User: A loop proline on Head decoration protein sits among several side chains of a designed nanobody. What does the surface around it want from a binder?

Target: MTVLTMSPTRGDLLKYELNASYCREAVTLKAGTNYALGSVLGRITASGKYRLSPDAEVVGDEGAEVATAVLIEAVDATAGDRTGLVVARGPAIVSKAALVFDASVDDAAKTAVKHAELSSAGIVPRDTA

Starting nanobody: EVQLQASGGGFVQPGGSLRLSCAASGATLNVFTSGWFRQAPGKEREFVSAIMYSGPGQHYYADSVKGRFTISRDNSKNTVYLQMNSLRAEDTATYYCAWLIEIEDGEYREYWGQGTQVTVSS

Model: That is target P91, touched by binder T33, A50, M52 and Y60. Numbering runs sequentially along each chain, without an antibody scheme. All structures and binding outcomes here are computational estimates, and none has been measured. Each step mutates the parent, meaning the best nanobody so far.

User: Take E107→R and E110→Q in CDR3. E107 has no steady contact, while E110 hydrogen-bonds to target Y16. What happens?

Model: Predicted affinity is about the same, so the parent stays. R107 finds no lasting partner, and Q110 only grazes target Y16, suggesting that the glutamate's bond is dispensable.

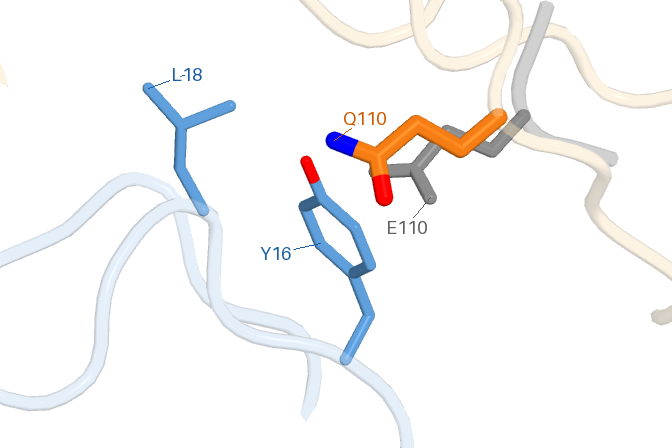
E110→Q near target Y16 and L18, with the old side chain gray, the new one orange and target residues blue. In every panel, a dashed line is a polar contact in that particular model; the description keeps to bonds found in a majority of the models.

User: What about S54→M and P56→M in CDR2? S54 grazes target V124, and P56 has no regular partner.

Model: The modelled interface is comparable, and neither mutation is kept. M54 brushes target R126 and M56 target S120, probably too lightly to matter.

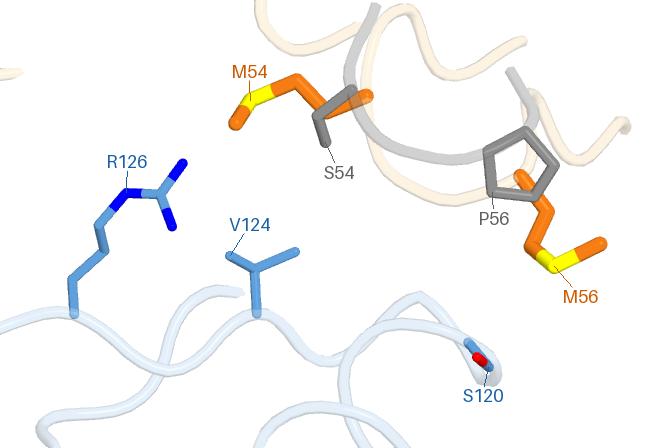
S54→M and P56→M near target S120, V124 and R126.

User: And F32→H, S54→A and L100→R? F32 in CDR1 rests on target I93 and V124, S54 skims V124, and L100 in CDR3 meets target Y16.

Model: Predicted affinity falls. The variant has no reliable placement, so its contacts are unknown. Polar groups may suit these hydrophobic spots poorly, but no single mutation can be blamed.

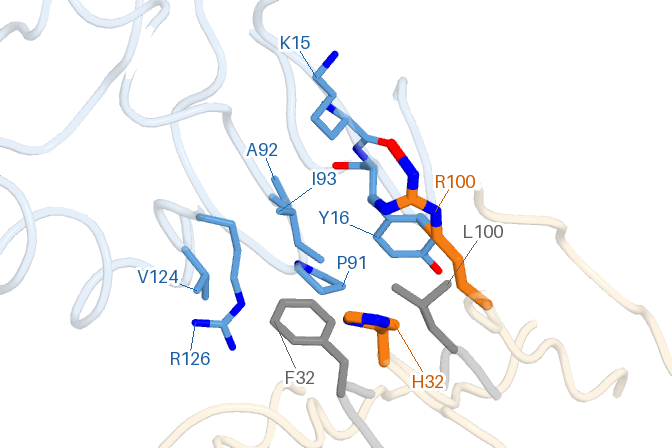
F32→H and L100→R near target Y16, I93 and V124.

User: How about Q58→N and G106→E? Q58 in CDR2 hydrogen-bonds to the backbone of target S119 and S120, and G106 in CDR3 brushes target T128.

Model: Predicted affinity holds level, and the parent stands. N58 keeps the S120 bond. E106 lies against target R126 and D127 and bonds to the backbone of D127 and T128. Repulsion from nearby D127, or the lost S119 bond, may offset those gains.

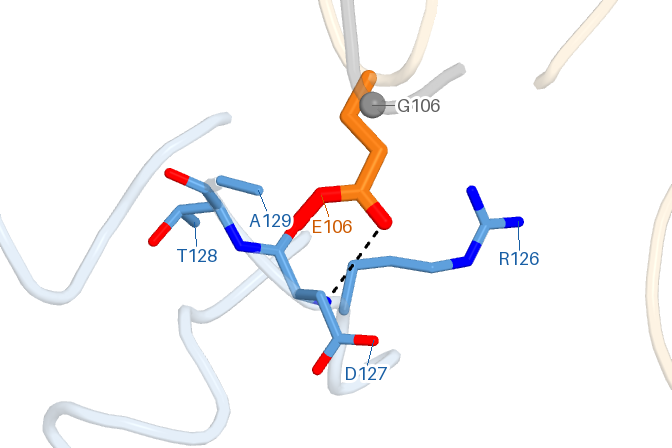
G106→E near target R126, D127 and T128.

User: Suppose F32→Q comes with M52→Y? F32 covers target I93 and V124, while M52 in CDR2 contacts target P91 and G122.

Model: This is a poorer predicted binder, with no dependable bound structure. Glutamine may give up hydrophobic packing, and a rigid tyrosine may not fit where methionine bends.

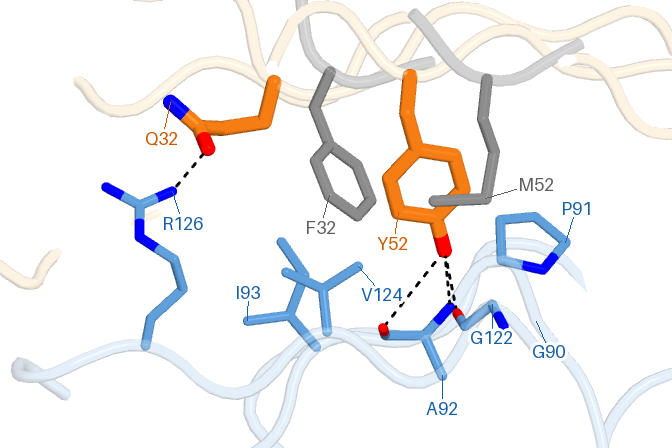
F32→Q and M52→Y near target P91, I93, G122 and V124.

User: What do T33→N and Y108→R do? T33 in CDR1 touches target P91. Y108 in CDR3 leans on target I93 and hydrogen-bonds to target R126.

Model: They are expected to reduce affinity. The binding geometry is uncertain, though an arginine near target R126 plausibly brings repulsion while removing a ring from I93.

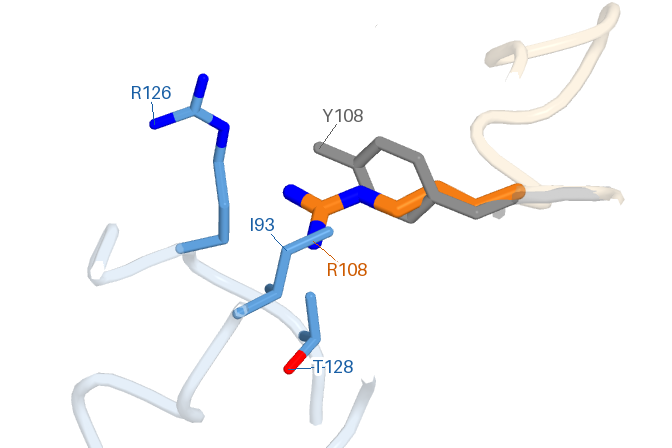
Y108→R, overlaid on the parent's pose, near target I93, R126 and T128.

User: Consider A50→N, S54→R and E110→S. A50 in CDR2 sits against target P91, S54 grazes target V124, and E110 bonds to target Y16.

Model: The modelled interface deteriorates, and no trustworthy arrangement emerges. Asparagine may be too large and polar beside the proline, although the other mutations could contribute.

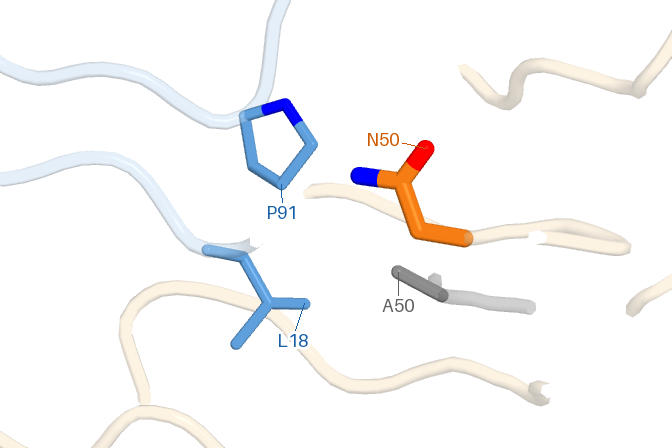
A50→N near target L18 and P91.

User: And T33→A with Y108→F? The threonine meets target P91, and the tyrosine touches target I93 and bonds to R126.

Model: Little changes in predicted affinity, so the parent remains. A33 still reaches P91, and F108 lies against I93 and R126 without the hydrogen bond. Binder F47 loses target L18. Neither removed hydroxyl appears essential.

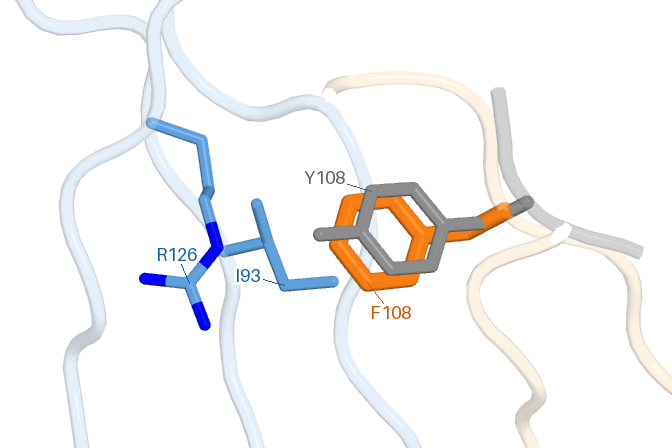
Y108→F near target I93 and R126.

User: What of T33→W, Y53→K and R109→Y? Only T33 has a steady contact, with target P91.

Model: The result is a similar predicted binder and is not adopted. W33 spans target Y16, L18 and P91, while K53 and Y109 stay unengaged. Binder Y60 trades target Y22 for G122. Position 33 seems to have room, but filling it brings no evident benefit here.

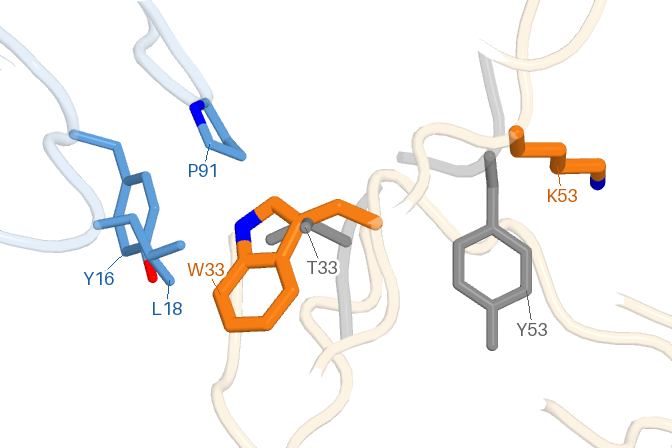
T33→W and Y53→K with target Y16, L18 and P91.

User: How do M52→V and Q58→N fare? M52 lies on target P91 and G122, and Q58 bonds to the backbone of target S119 and S120.

Model: Predicted affinity is lower, and the complex cannot be placed reliably. Since Q58→N is tolerated in an earlier step, suspicion falls on valine, which is branched and lacks methionine's reach.

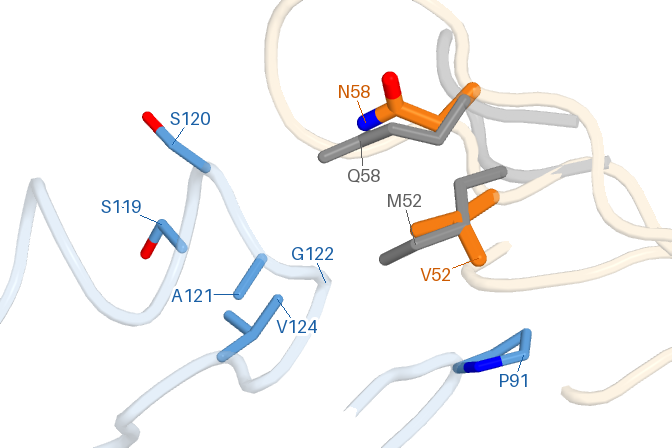
M52→V and Q58→N, overlaid on the parent's pose, near target P91, S119, S120 and G122.

User: Try F32→Y and S54→Y. F32 presses on target I93 and V124, and S54 just reaches V124.

Model: The pair is expected to reduce affinity, and its contacts are unresolved. Even an added hydroxyl may be unwelcome at position 32, or a ring at 54 may crowd the same patch.

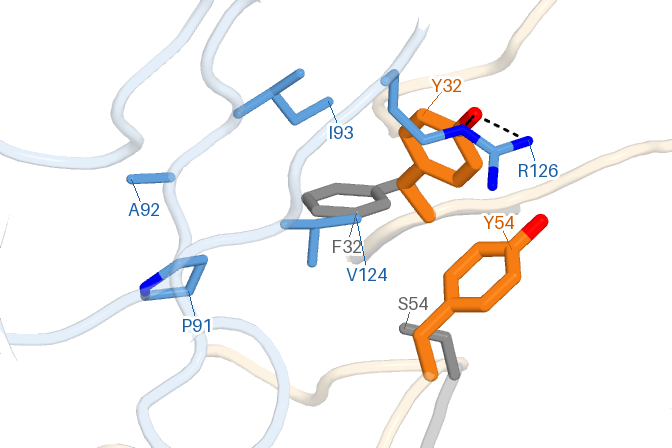
F32→Y and S54→Y near target I93, V124 and R126.

User: What about L100→A with E110→Q? Both old residues meet target Y16, L100 through packing and E110 through a hydrogen bond.

Model: Predicted affinity rises, and this becomes the parent. A100 still touches Y16, while Q110 both bonds to it and lies against it. Binder F32 gains target P91 and A92, and binder F37 gains target N19. E110→Q brings no gain in the first step, so the smaller residue at 100 may be letting the surfaces settle closer, alone or together with glutamine.

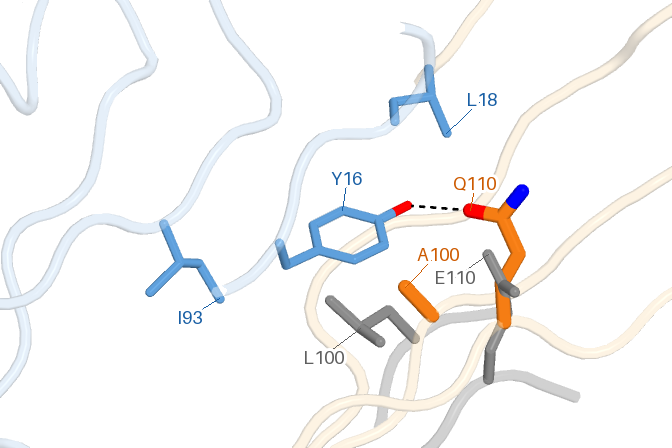
L100→A and E110→Q near target Y16, L18 and I93.

User: On that parent, what do T33→K, A50→V and Y108→V do? T33 contacts target Y16 and P91, and A50 contacts P91. Y108 touches target Y16 and I93 and bonds to R126.

Model: Predicted affinity falls sharply, with no credible bound arrangement. Charge and extra bulk near the proline could be responsible, as could losing the ring at 108.

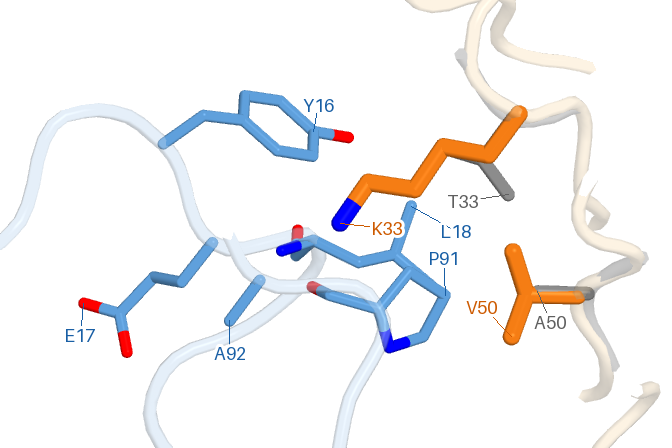
T33→K and A50→V, overlaid on the parent's pose, near target Y16, L18 and P91.

User: And F32→E, A50→F and Y108→P? F32 now spans target Y16, P91, A92, I93 and V124. A50 meets P91, and Y108 meets Y16, I93 and R126.

Model: This is a far poorer predicted binder, and its placement is uncertain. Possible causes include a carboxylate on a hydrophobic patch, crowding at position 50, and proline distorting CDR3.

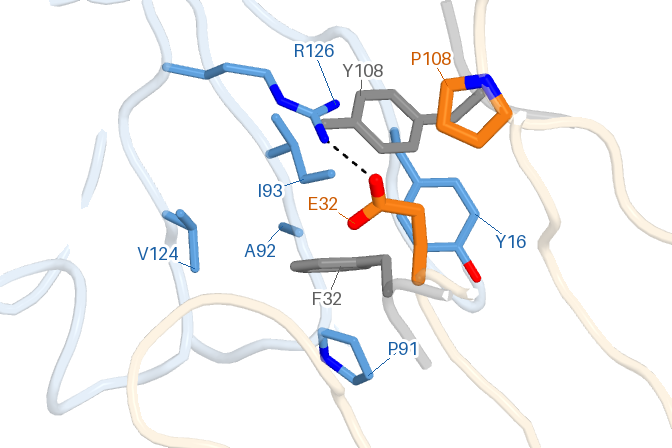
F32→E and Y108→P near target Y16, I93, V124 and R126.

User: What follows from T33→A and G55→V? T33 rests on target Y16 and P91, while G55 in CDR2 has no steady partner.

Model: They are expected to enhance affinity, and both carry forward. A33 keeps only P91, and V55 lightly brushes target S119 and V124. These sparse contacts do not explain the gain well. T33→A is neutral alongside Y108→F, which hints at valine, but the parent differs.

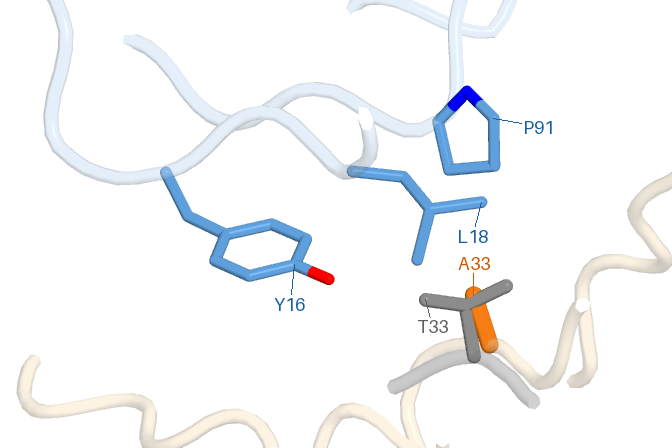
T33→A near target Y16, L18 and P91.

User: How about F32→L and G35→P in CDR1? F32 covers target Y16, P91, A92, I93 and V124, and G35 skims target L18.

Model: The modelled interface deteriorates greatly. L32 merely grazes target R126, though P35 settles against L18. Binder A33 and A50 both lose P91, binder M52 exchanges target G122 for I93 and V124, and binder Y108 gains target K15. The binder appears to shift, perhaps because leucine cannot replace the ring or because proline strains the backbone.

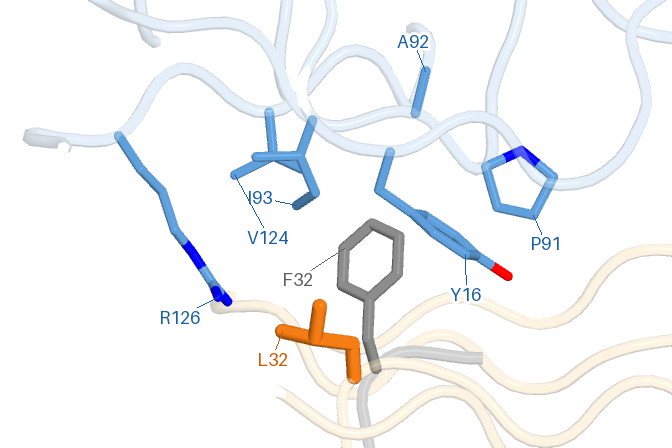
F32→L near target Y16, P91, I93, V124 and R126.

User: What about S54→M and P56→M, now with G57→V? S54 brushes target V124 and R126, and the other two have no lasting contact.

Model: Predicted affinity is higher, making this the parent. M54 lies across target I93, V124 and R126, M56 rests on target S120, and V57 has no steady partner. Binder M52 and V55 pack against V124, and binder E102 forms a salt bridge with R126, while binder F32 loses P91, A92 and V124. The same methionines make little difference on the starting design, so V57 or the inherited mutations may position the loop to use them.

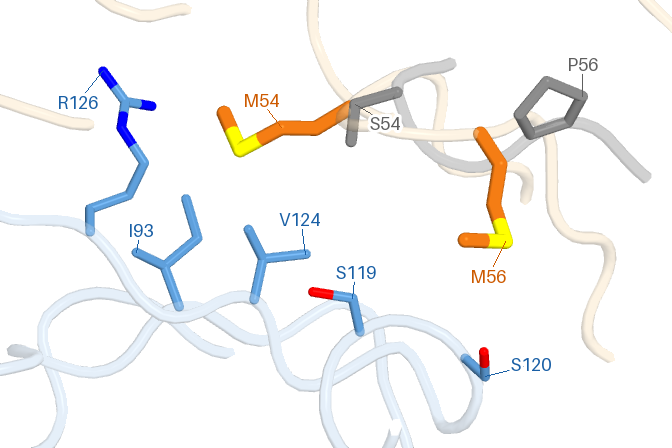
S54→M and P56→M near target I93, S120, V124 and R126.

User: And F32→R, Y108→G and Q110→L? F32 and Y108 both touch target Y16 and I93, with Y108 also on target K15. Q110 packs against Y16 and bonds to it and to the backbone of target L18.

Model: Predicted affinity is much lower, and the parent is retained. No reliable complex emerges, probably because two aromatic rings and a hydrogen-bonding side chain disappear together.

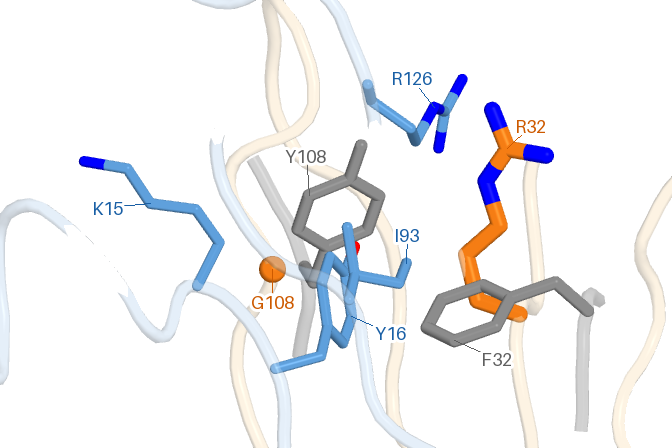
F32→R and Y108→G near target K15, Y16, I93 and R126.

User: Which design is best overall?

Model: It carries T33→A, S54→M, G55→V, P56→M, G57→V, L100→A and E110→Q. It is a far better predicted binder than the start, and its interface is modelled with confidence.

Final nanobody: EVQLQASGGGFVQPGGSLRLSCAASGATLNVFASGWFRQAPGKEREFVSAIMYMVMVQHYYADSVKGRFTISRDNSKNTVYLQMNSLRAEDTATYYCAWAIEIEDGEYRQYWGQGTQVTVSS

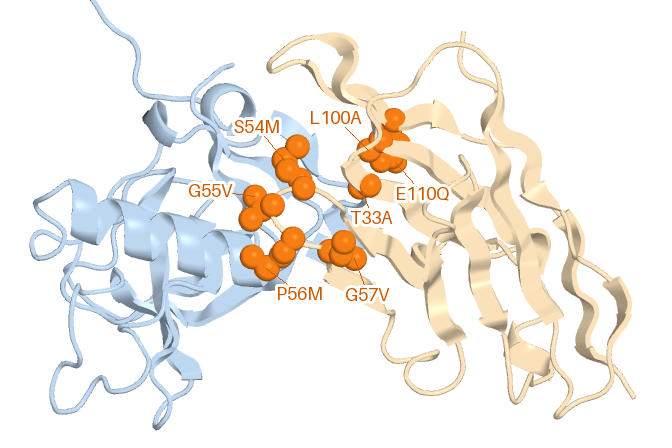
The final complex, with the target pale blue, the binder pale orange and side chains that differ from the start as orange spheres.

User: So what does this target want?

Model: The predictions favor hydrophobic cover over target Y16, P91, I93 and V124. On the binder, that means phenylalanine at 32 and an aromatic ring at 108, where tyrosine and phenylalanine both appear acceptable. Around the proline they favor alanine at 50, methionine at 52 and alanine at 33, although 33 also tolerates threonine and tryptophan. Framework F37, F47 and Y60 cover target L18, N19, Y22, G90 and P91 between them, but no step tests them.

Beside target Y16, the favored pairing is a small residue at binder 100 with glutamine at 110. Nonpolar side chains at binder 54 to 56, accompanied by V57, extend the interface across target S119, S120 and V124, while acidic binder E102 and D105 pair with target R126.

The predictions argue against replacing binder F32, enlarging A50, changing M52 to valine or tyrosine, or removing the ring at 108, though each warning comes from combined mutations. They also favor retrying neutral mutations in new combinations, since a side chain's value can depend on its neighbors.